A loop lysine, the first of an adjacent pair, stands out at this site on a bacterial HTH OST-type domain-containing protein: both chains of the starting antibody Fv reach it.

Target: MRTLRTAVEQTADDDGWAHLGKVGQYISNNSSFSPVNYGYKKLSDLIRASELFDIDTREKNVVFIRSPEK

Starting Fv: VH: EVQLVESGGGLVQPGGSLRLSCAASGFTLSMYLMNWVRQAPGKGLEWVGQIYPFPPPYTTHYAESVKGRFTISRDDSKNSLYLQMNSLKTEDTAVYYCARENVIGGGGTDYWGQGTTVTVSS VL: DIVMTQTPLSLSVTPGQPASISCKSSQSVVNKVGTNLLNWVLQKPGQSPQRLIYEASKRASGVPDRFSGSGSGTDFTLKISRVEAEDVGVYYCMQELEYLTFGQGTKLEIK

Modelled complex:
């Protein structure tokens, strides 16, 4: 889960929101992290189940995520 | 724009081998689960196998009808997917499609290639 | 394997009339977070498959709103509110929970 937090921090925009596609790209390029090792086929499903992030689903089902404040 | 282009199809005798390629453009293959799906003449769609993204070793799964004969591989540096087909049988005659499956966000299987035709005949 | 069963296998429709296709799975296609991993795919004559509906009810980009999907668990339905000539082709339901498996296909023709 630290890998997810780092990926969100490294890809976030000025408002702290990270495009899920960019988070996935960062993880792929910078780690051996895989959602399958946590029993999830999809990264978005692991993120949702973790309850560690704020999730904003925007138009056309584009997903942004953010580390919550405090 | 997202594109998937299959190639390498052709005529081959039973017992022969053939290697199919799927060239991806407009997206990074390394982030996607990739499937091979085939369609025999006049028939429906049949799943052949899949290869997971994420760093090696890549997890693969195969339909029972092709296990031990077909091997899926990927070269993410070339943005390409491959299907090695060995010990071909006449029932392997089909159009072969690669299909992209989103495993980062929602959406699942979203894009298909145009297909490449494999004919296994004496 | 999850077996997908479509009915009807063939459908002949007068333009402007509705159409409905049923898909049943041999076991649930719901994942660990409650998402129905069920797609509807159209293969128009001479073309490769294209996605219409994903997650049972969500329309893919560019798909007209006359297409709608519904259902959950093991029972799913695709509806076309007003069939048009461009809708001809073979419709497949496809699950993606455990590998991919397809229904037999439903051929839609214009009467």
């Amino acid at each position: 889960m630290r890998t997810l937090r780092t990926a969100v921090e490294q890809t976030a925009d000025d408002d702290g929101w990270a495009h899920l596609g960019k988070v996935g790209q960062y993880i792929s390029n910078n780690s051996s992290f895989s959602p399958v090792n946590y029993g999830y086929k999809k990264l978005s499903d692991l993120i949702r189940a973790s309850e560690l992030f704020d999730i904003d689903t925007r138009e056309k089902n584009v997903v942004f995520i953010r580390s919550p404040e405090k | 724009e997202v594109q998937l282009v299959e190639s390498g199809g052709g005529l081959v005798q039973p017992g022969g081998s053939l290697r199919l390629s799927c060239a991806a453009s407009g997206f990074t293959l390394s982030m996607y689960l990739m499937n091979w799906v085939r369609q025999a003449p006049g028939k429906g769609l049949e799943w052949v196998g899949q290869i997971y993204p994420f760093p090696p070793p890549y997890t693969t799964h195969y339909a029972e009808s092709v296990k031990g004969r077909f091997t899926i591989s990927r070269d993410d540096s070339k943005n390409s997917l491959y299907l090695q087909m060995n010990s071909l049988k006449t029932e392997d005659t089909a159009v072969y499609y690669c299909a992209r499956e989103n495993v980062i966000g929602g959406g699942g299987t979203d894009y298909w290639g145009q297909g490449t035709t494999v004919t296994v005949s004496s | 394997d999850i077996v997908m069963t479509q009915t009807p296998l063939s459908l002949s429709v007068t333009p402007g009339q509705p159409a409905s296709i049923s898909c049943k799975s041999s076991q649930s296609v719901v994942n660990k977070v409650g998402t129905n991993l069920l797609n509807w795919v159209l293969q128009k004559p001479g073309q490769s498959p294209q996605r219409l509906i994903y997650e049972a009810s969500k329309r893919a980009s560019g798909v007209p709103d006359r297409f709608s999907g519904s259902g959950s668990g093991t029972d799913f339905t695709l509806k076309i509110s007003r069939v048009e000539a461009e809708d001809v082709g073979v419709y497949y339901c496809m699950q993606e929970l455990e590998y991919l498996t397809f229904g037999q296909g439903t051929k839609l023709e214009i009467k």

Every structure and binding effect here comes from computation, not experiment. Binder residues carry H: or L: and are numbered sequentially along each chain, not by an antibody scheme; target residues have no prefix.

Initially, that lysine, K41, forms a salt bridge with H:E101, while H:V103 and H:I104 pair backbone to backbone with L43 and S44. Each variant is built on the incumbent, the best design so far.

## Variant 1

H:G106->P replaces a CDR-H3 glycine that grazes K42 and S44. It would seem to leave predicted affinity higher, and it is carried forward. The proline rests against N61 and V63, probably adding buried surface while stiffening the loop.

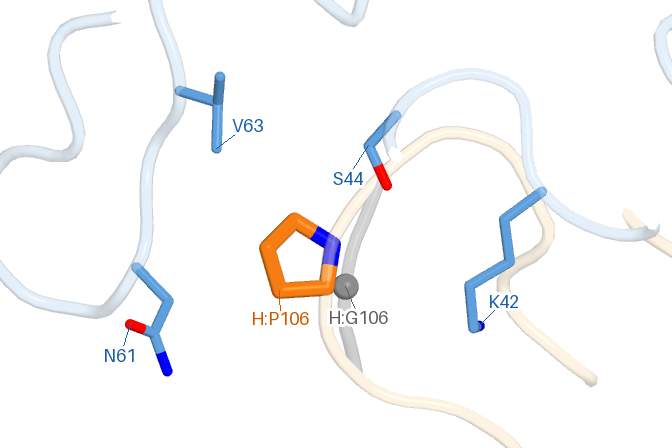
H:G106->P, with the old residue gray, the new one orange, and target K42, S44, N61 and V63 blue. These views use one predicted model apiece and draw its polar contacts as dashes; the text follows the consensus of the predictions, so the two can differ.

## Variant 2

H:M31->L/H:Y52->V alters a CDR-H1 contact with G24 and Q25 and a CDR-H2 contact with V36. Modelled binding is on par with that of the incumbent, which stays. The leucine keeps only Q25, the valine has no lasting contact, and H:V103 picks up K42. The lost packing may be minor or offset.

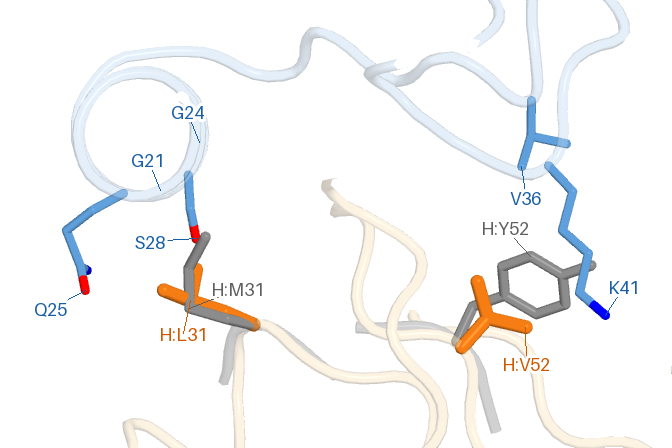
H:M31->L/H:Y52->V with target G21, G24, Q25, S28, V36 and K41.

## Variant 3

H:Y52->M swaps the ring lying on V36 for a flexible chain. In predicted binding, the variant is level with the incumbent and is not kept. Methionine only brushes V36, suggesting that this contact contributes little.

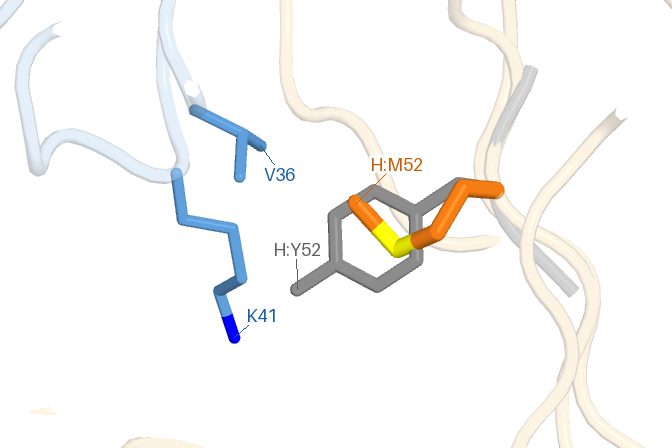
H:Y52->M with target V36 and K41.

## Variant 4

L:E96->D shortens a CDR-L3 residue whose backbone hydrogen-bonds to K41. According to the prediction, the Fv is no better or worse at holding the target, so glutamate stays. Both the bond and the negative charge survive, which likely explains the tolerance.

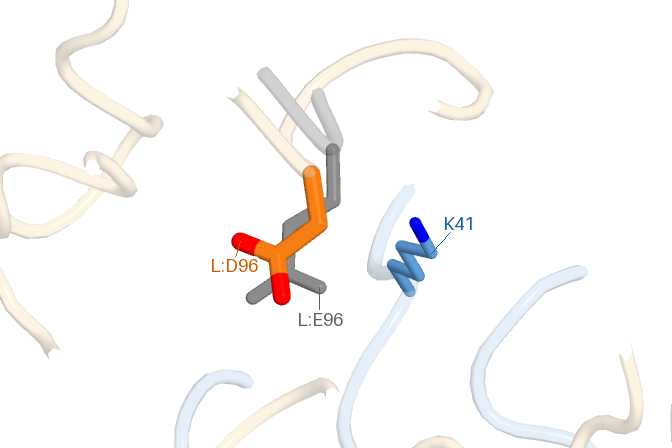
L:E96->D with target K41.

## Variant 5

H:G108->L enlarges a CDR-H3 glycine in marginal contact with K42. If it is applied, binding is expected to drop sharply. The variant cannot be placed reliably on the target, so a lack of room or a need for glycine's flexibility is only a guess.

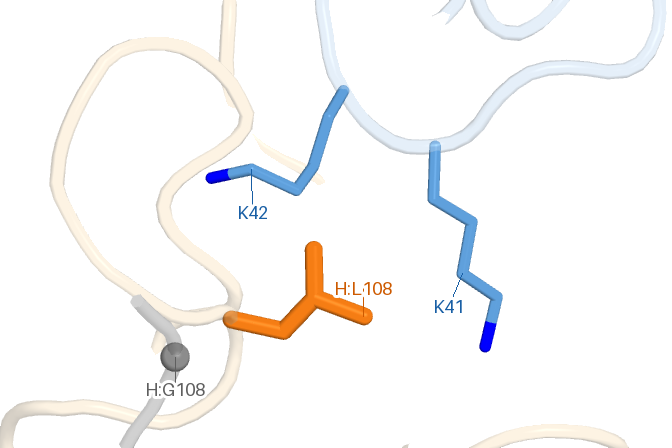
H:G108->L with target K41 and K42.

## Variant 6

H:G107->P replaces the neighbouring glycine, whose backbone hydrogen-bonds to K42. It would seem to leave computed affinity far lower. Proline hardly reaches K42, H:N102 also loses its backbone bond to that lysine, and H:P106 leaves N61. Consecutive prolines may force an unsuitable loop shape.

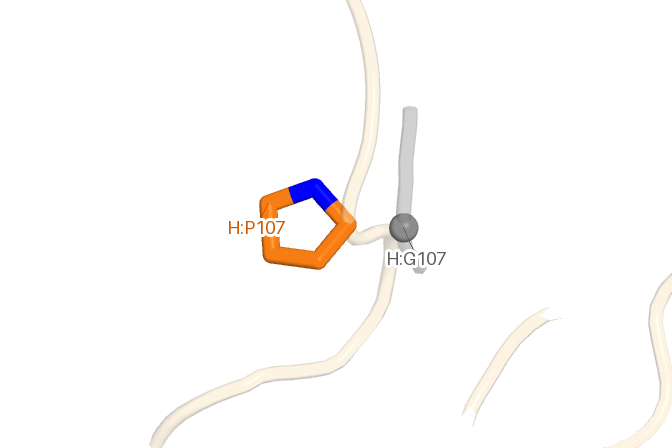
H:G107->P, with no target residue near enough to draw.

## Variant 7

H:Y52->F removes the hydroxyl from the ring on V36. Predicted binding matches that of the incumbent, so tyrosine remains. Phenylalanine touches both V36 and K41, but this position appears fairly indifferent to such changes.

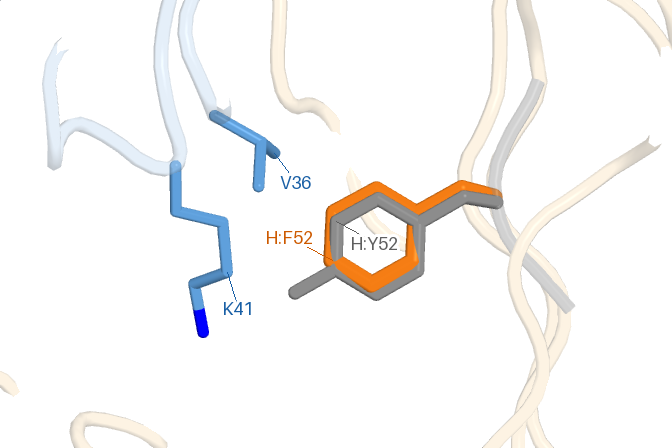
H:Y52->F with target V36 and K41.

## Variant 8

H:G107->L puts leucine in place of the glycine bonded to K42. In modelled binding, this makes the Fv far inferior to the incumbent. No trustworthy bound arrangement emerges; perhaps the loop cannot fit the bulk while holding K42 this way.

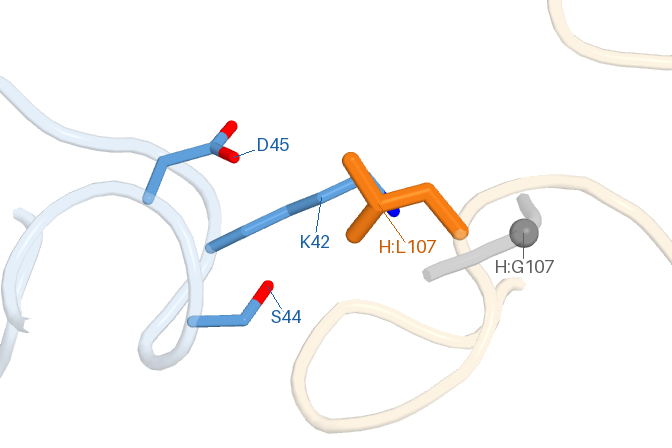
H:G107->L laid onto the incumbent's pose, with target K42, S44 and D45.

## Variant 9

H:L33->Y enlarges a CDR-H1 residue that skims K41. According to the prediction, the Fv becomes much worse at holding the target. Tyrosine does lie against K41, but the H:N102 backbone bond to K42 disappears, so the ring may be displacing CDR-H3.

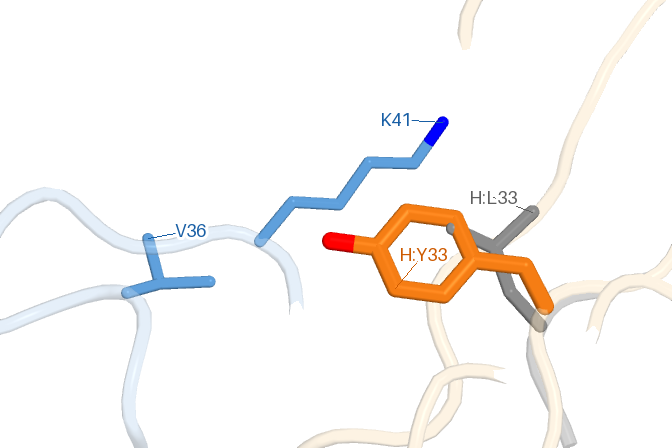
H:L33->Y with target V36 and K41.

## Variant 10

L:L37->E puts an acid at a CDR-L1 position just touching K42. With it applied, binding is expected to go up, and this becomes the incumbent. The glutamate forms a salt bridge with K42, and H:V103 now leans on that lysine too. The charge pairing presumably outweighs both repulsion from nearby D45 and the loss of the backbone bonds from H:N102 and H:G107 to K42.

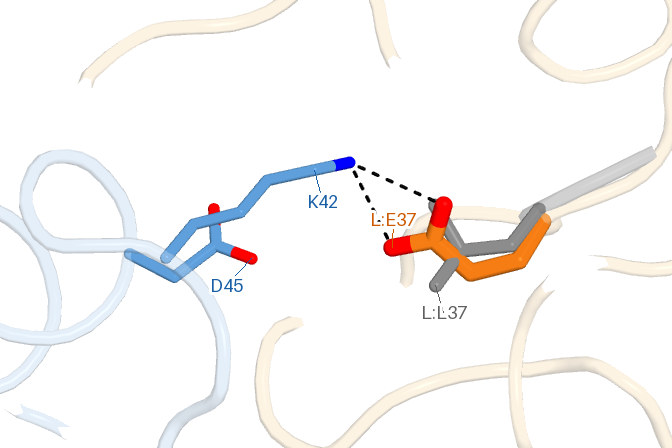
L:L37->E with target K42 and D45.

## Variant 11

H:G107->L returns, with the glycine now grazing N61 instead of bonding to K42. It would seem to leave predicted affinity lower. Leucine settles on N61, H:F54 gains P35 and the H:P106 backbone bonds to K42, but H:P55 leaves S32 and H:I104 loses its backbone bond to S44. The rearrangement apparently costs more than it returns.

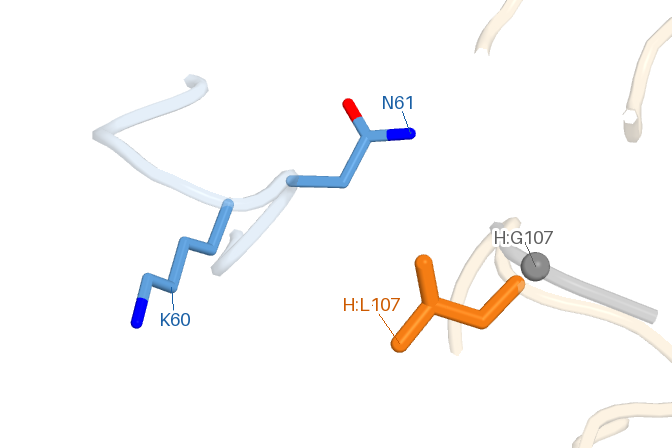
H:G107->L with target K60 and N61.

## Variant 12

H:N102->D/H:G107->L changes CDR-H3 residues in light contact with K42 and N61, respectively. Computed binding is better than that of the incumbent, and both substitutions are carried forward. Leucine again meets N61, H:F54 gains P35, and H:G105 takes over from H:I104 in bonding to S44.

Only the aspartate separates this from variant 11, so it earns the credit in this background. It still scarcely touches K42, suggesting longer-range attraction to the lysines or a shift in loop shape.

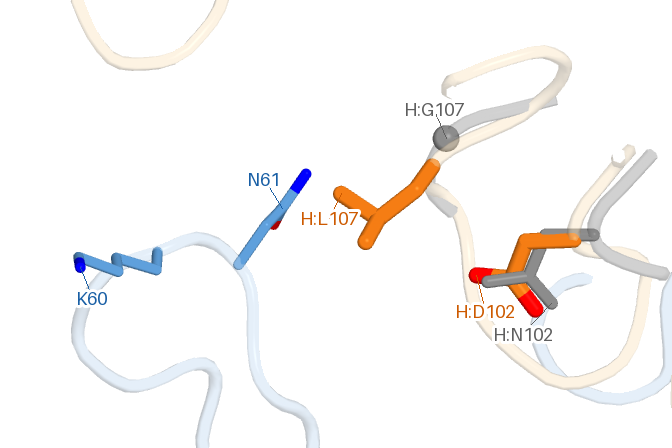
H:N102->D/H:G107->L with target K60 and N61.

## Variant 13

H:P57->I/L:E37->L replaces a CDR-H2 proline with no stable contact and the glutamate paired with K42. In predicted binding, the result is far inferior to the incumbent. Neither new residue engages the target; H:M31 loses S28 and H:L33 loses K41, although H:I104 gains L43. The missing salt bridge is the likely cause, but this pair alone cannot show that.

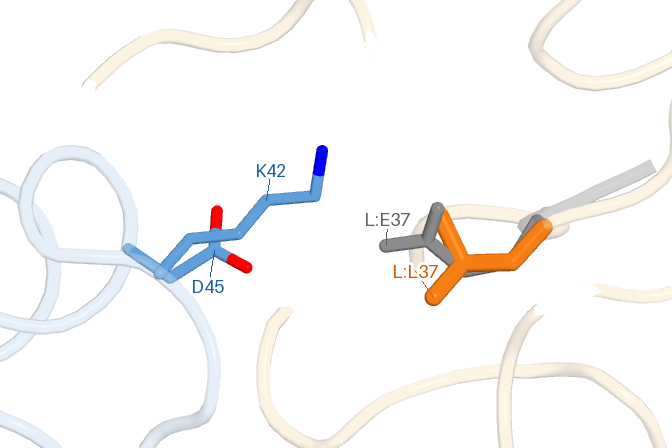
L:E37->L with target K42 and D45.

## Variant 14

H:P57->I now changes the noncontacting proline by itself. The prediction has the Fv holding the target about as well, and the incumbent stays. Isoleucine makes no lasting contact either, which points to L:E37->L as the source of the previous loss.

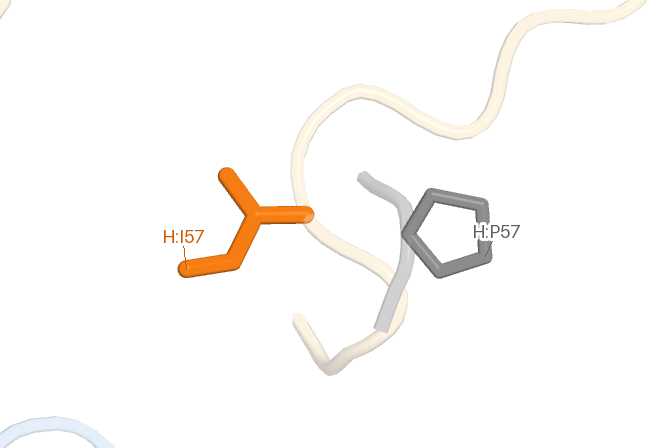
H:P57->I, with the old binder laid onto the new pose and no target residue near enough to draw.

## Variant 15

L:N31->R replaces a CDR-L1 asparagine hydrogen-bonded to D45. If it is applied, modelled binding goes down. Arginine forms a salt bridge with D45 but also presses against K42. Despite gains at H:D102 and H:I104, H:L33 and H:Y52 lose their K41 contacts and H:F54 leaves P35. A bulky positive group beside K42 plausibly outweighs the new bridge.

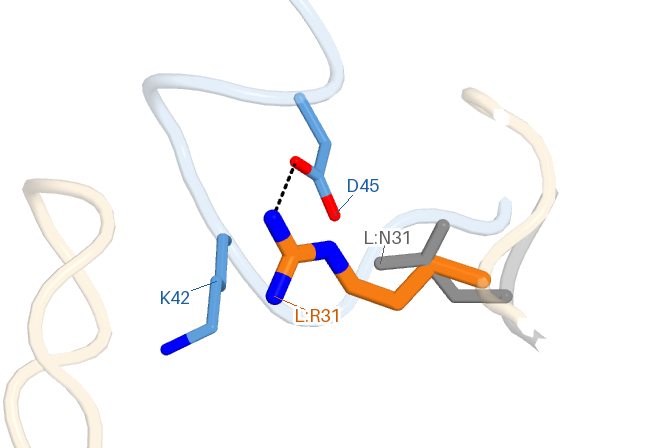
L:N31->R with target K42 and D45.

## Variant 16

L:E96->Q neutralises the residue whose backbone bonds to K41. It would seem to leave predicted affinity much lower. That bond persists and packing is added at L43 and Y40, but H:L33 and H:Y52 lose their K41 contacts and H:F54 leaves P35. Since aspartate is tolerated in variant 4, charge probably matters more here than length.

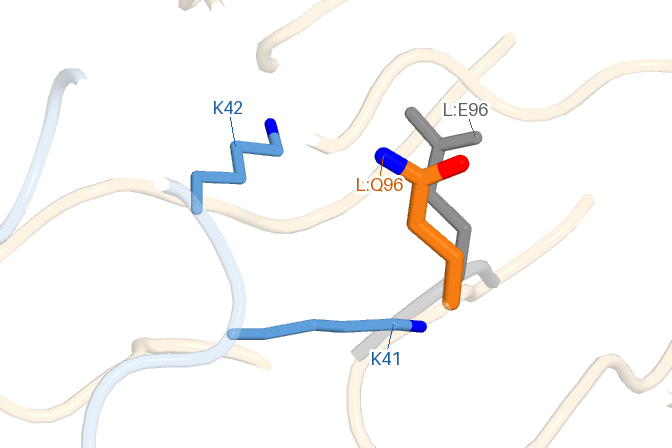
L:E96->Q with target K41 and K42.

## Variant 17

H:D102->H removes the acid at the fringe of K42. Computed binding is worse than that of the incumbent. Histidine stays equally peripheral; H:I104 and H:P106 gain contacts, while H:Y52, H:F54 and H:V103 lose some. This fits a preference for negative charge, though size could also contribute.

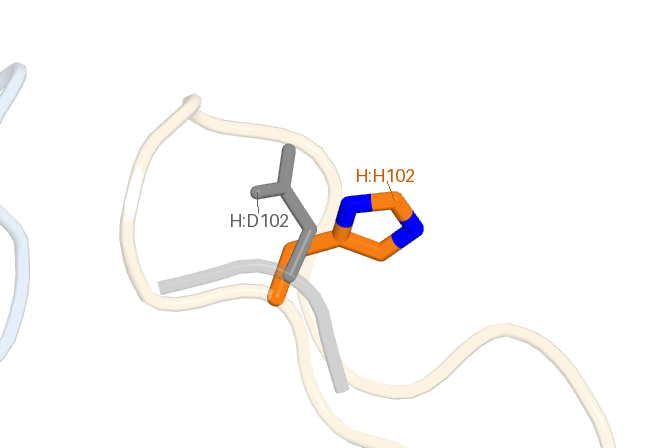
H:D102->H, with no target residue near enough to draw.

## Variant 18

L:V33->W enlarges a CDR-L1 residue resting on D45. In modelled binding, it makes the Fv far inferior to the incumbent. Tryptophan spreads over Y40, D45, R48 and A49 and H:I104 gains L43, while H:Y52 loses its bond to the K41 backbone. These contacts do not readily explain so large a drop.

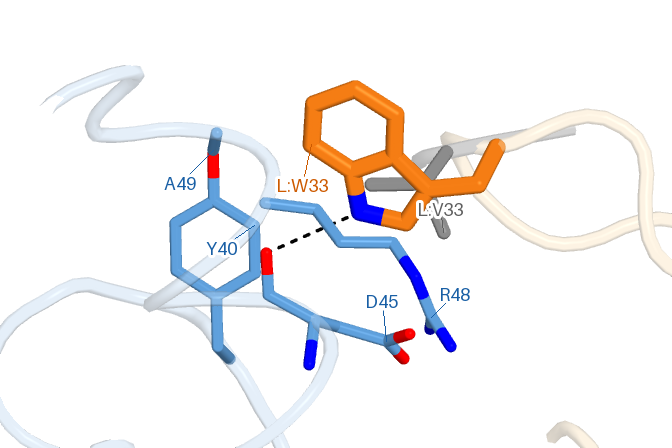
L:V33->W with target Y40, D45, R48 and A49.

## What the predictions favor

The best design is variant 12, which carries H:N102->D/H:G106->P/H:G107->L/L:L37->E and is predicted to bind far better than the start.

Final Fv: VH: EVQLVESGGGLVQPGGSLRLSCAASGFTLSMYLMNWVRQAPGKGLEWVGQIYPFPPPYTTHYAESVKGRFTISRDDSKNSLYLQMNSLKTEDTAVYYCAREDVIGPLGTDYWGQGTTVTVSS VL: DIVMTQTPLSLSVTPGQPASISCKSSQSVVNKVGTNELNWVLQKPGQSPQRLIYEASKRASGVPDRFSGSGSGTDFTLKISRVEAEDVGVYYCMQELEYLTFGQGTKLEIK

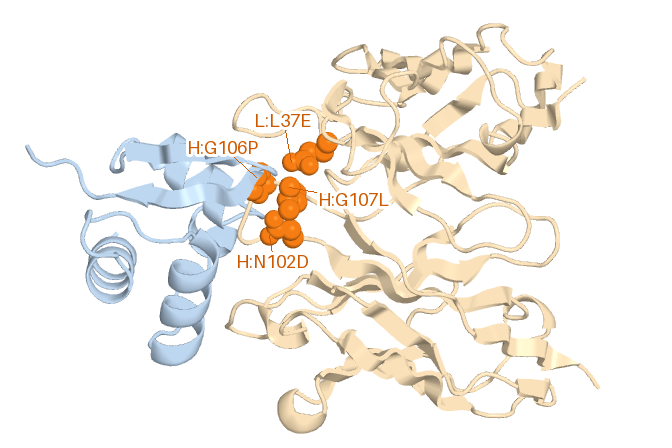
The final complex, with the target pale blue, the binder pale orange and the substituted side chains as orange spheres.

Above all, the predictions favor acids around K41 and K42. H:E101 and L:E37 form the salt bridges, while H:D102 and L:E96 appear to help without one. CDR-H3 supplies backbone bonds to L43 and S44, hydrophobic packing through H:V103 and H:I104, and a proline, H:P106, against V63. Leucine at H:107 is favored only alongside H:D102, with no evidence that it helps by itself.

H:31, H:52 and H:57 tolerate the substitutions tried. The predictions argue against proline at H:107, arginine at L:31, removing the acids, and extra bulk at H:108, H:33 or L:33, even when the larger side chain touches more of the target.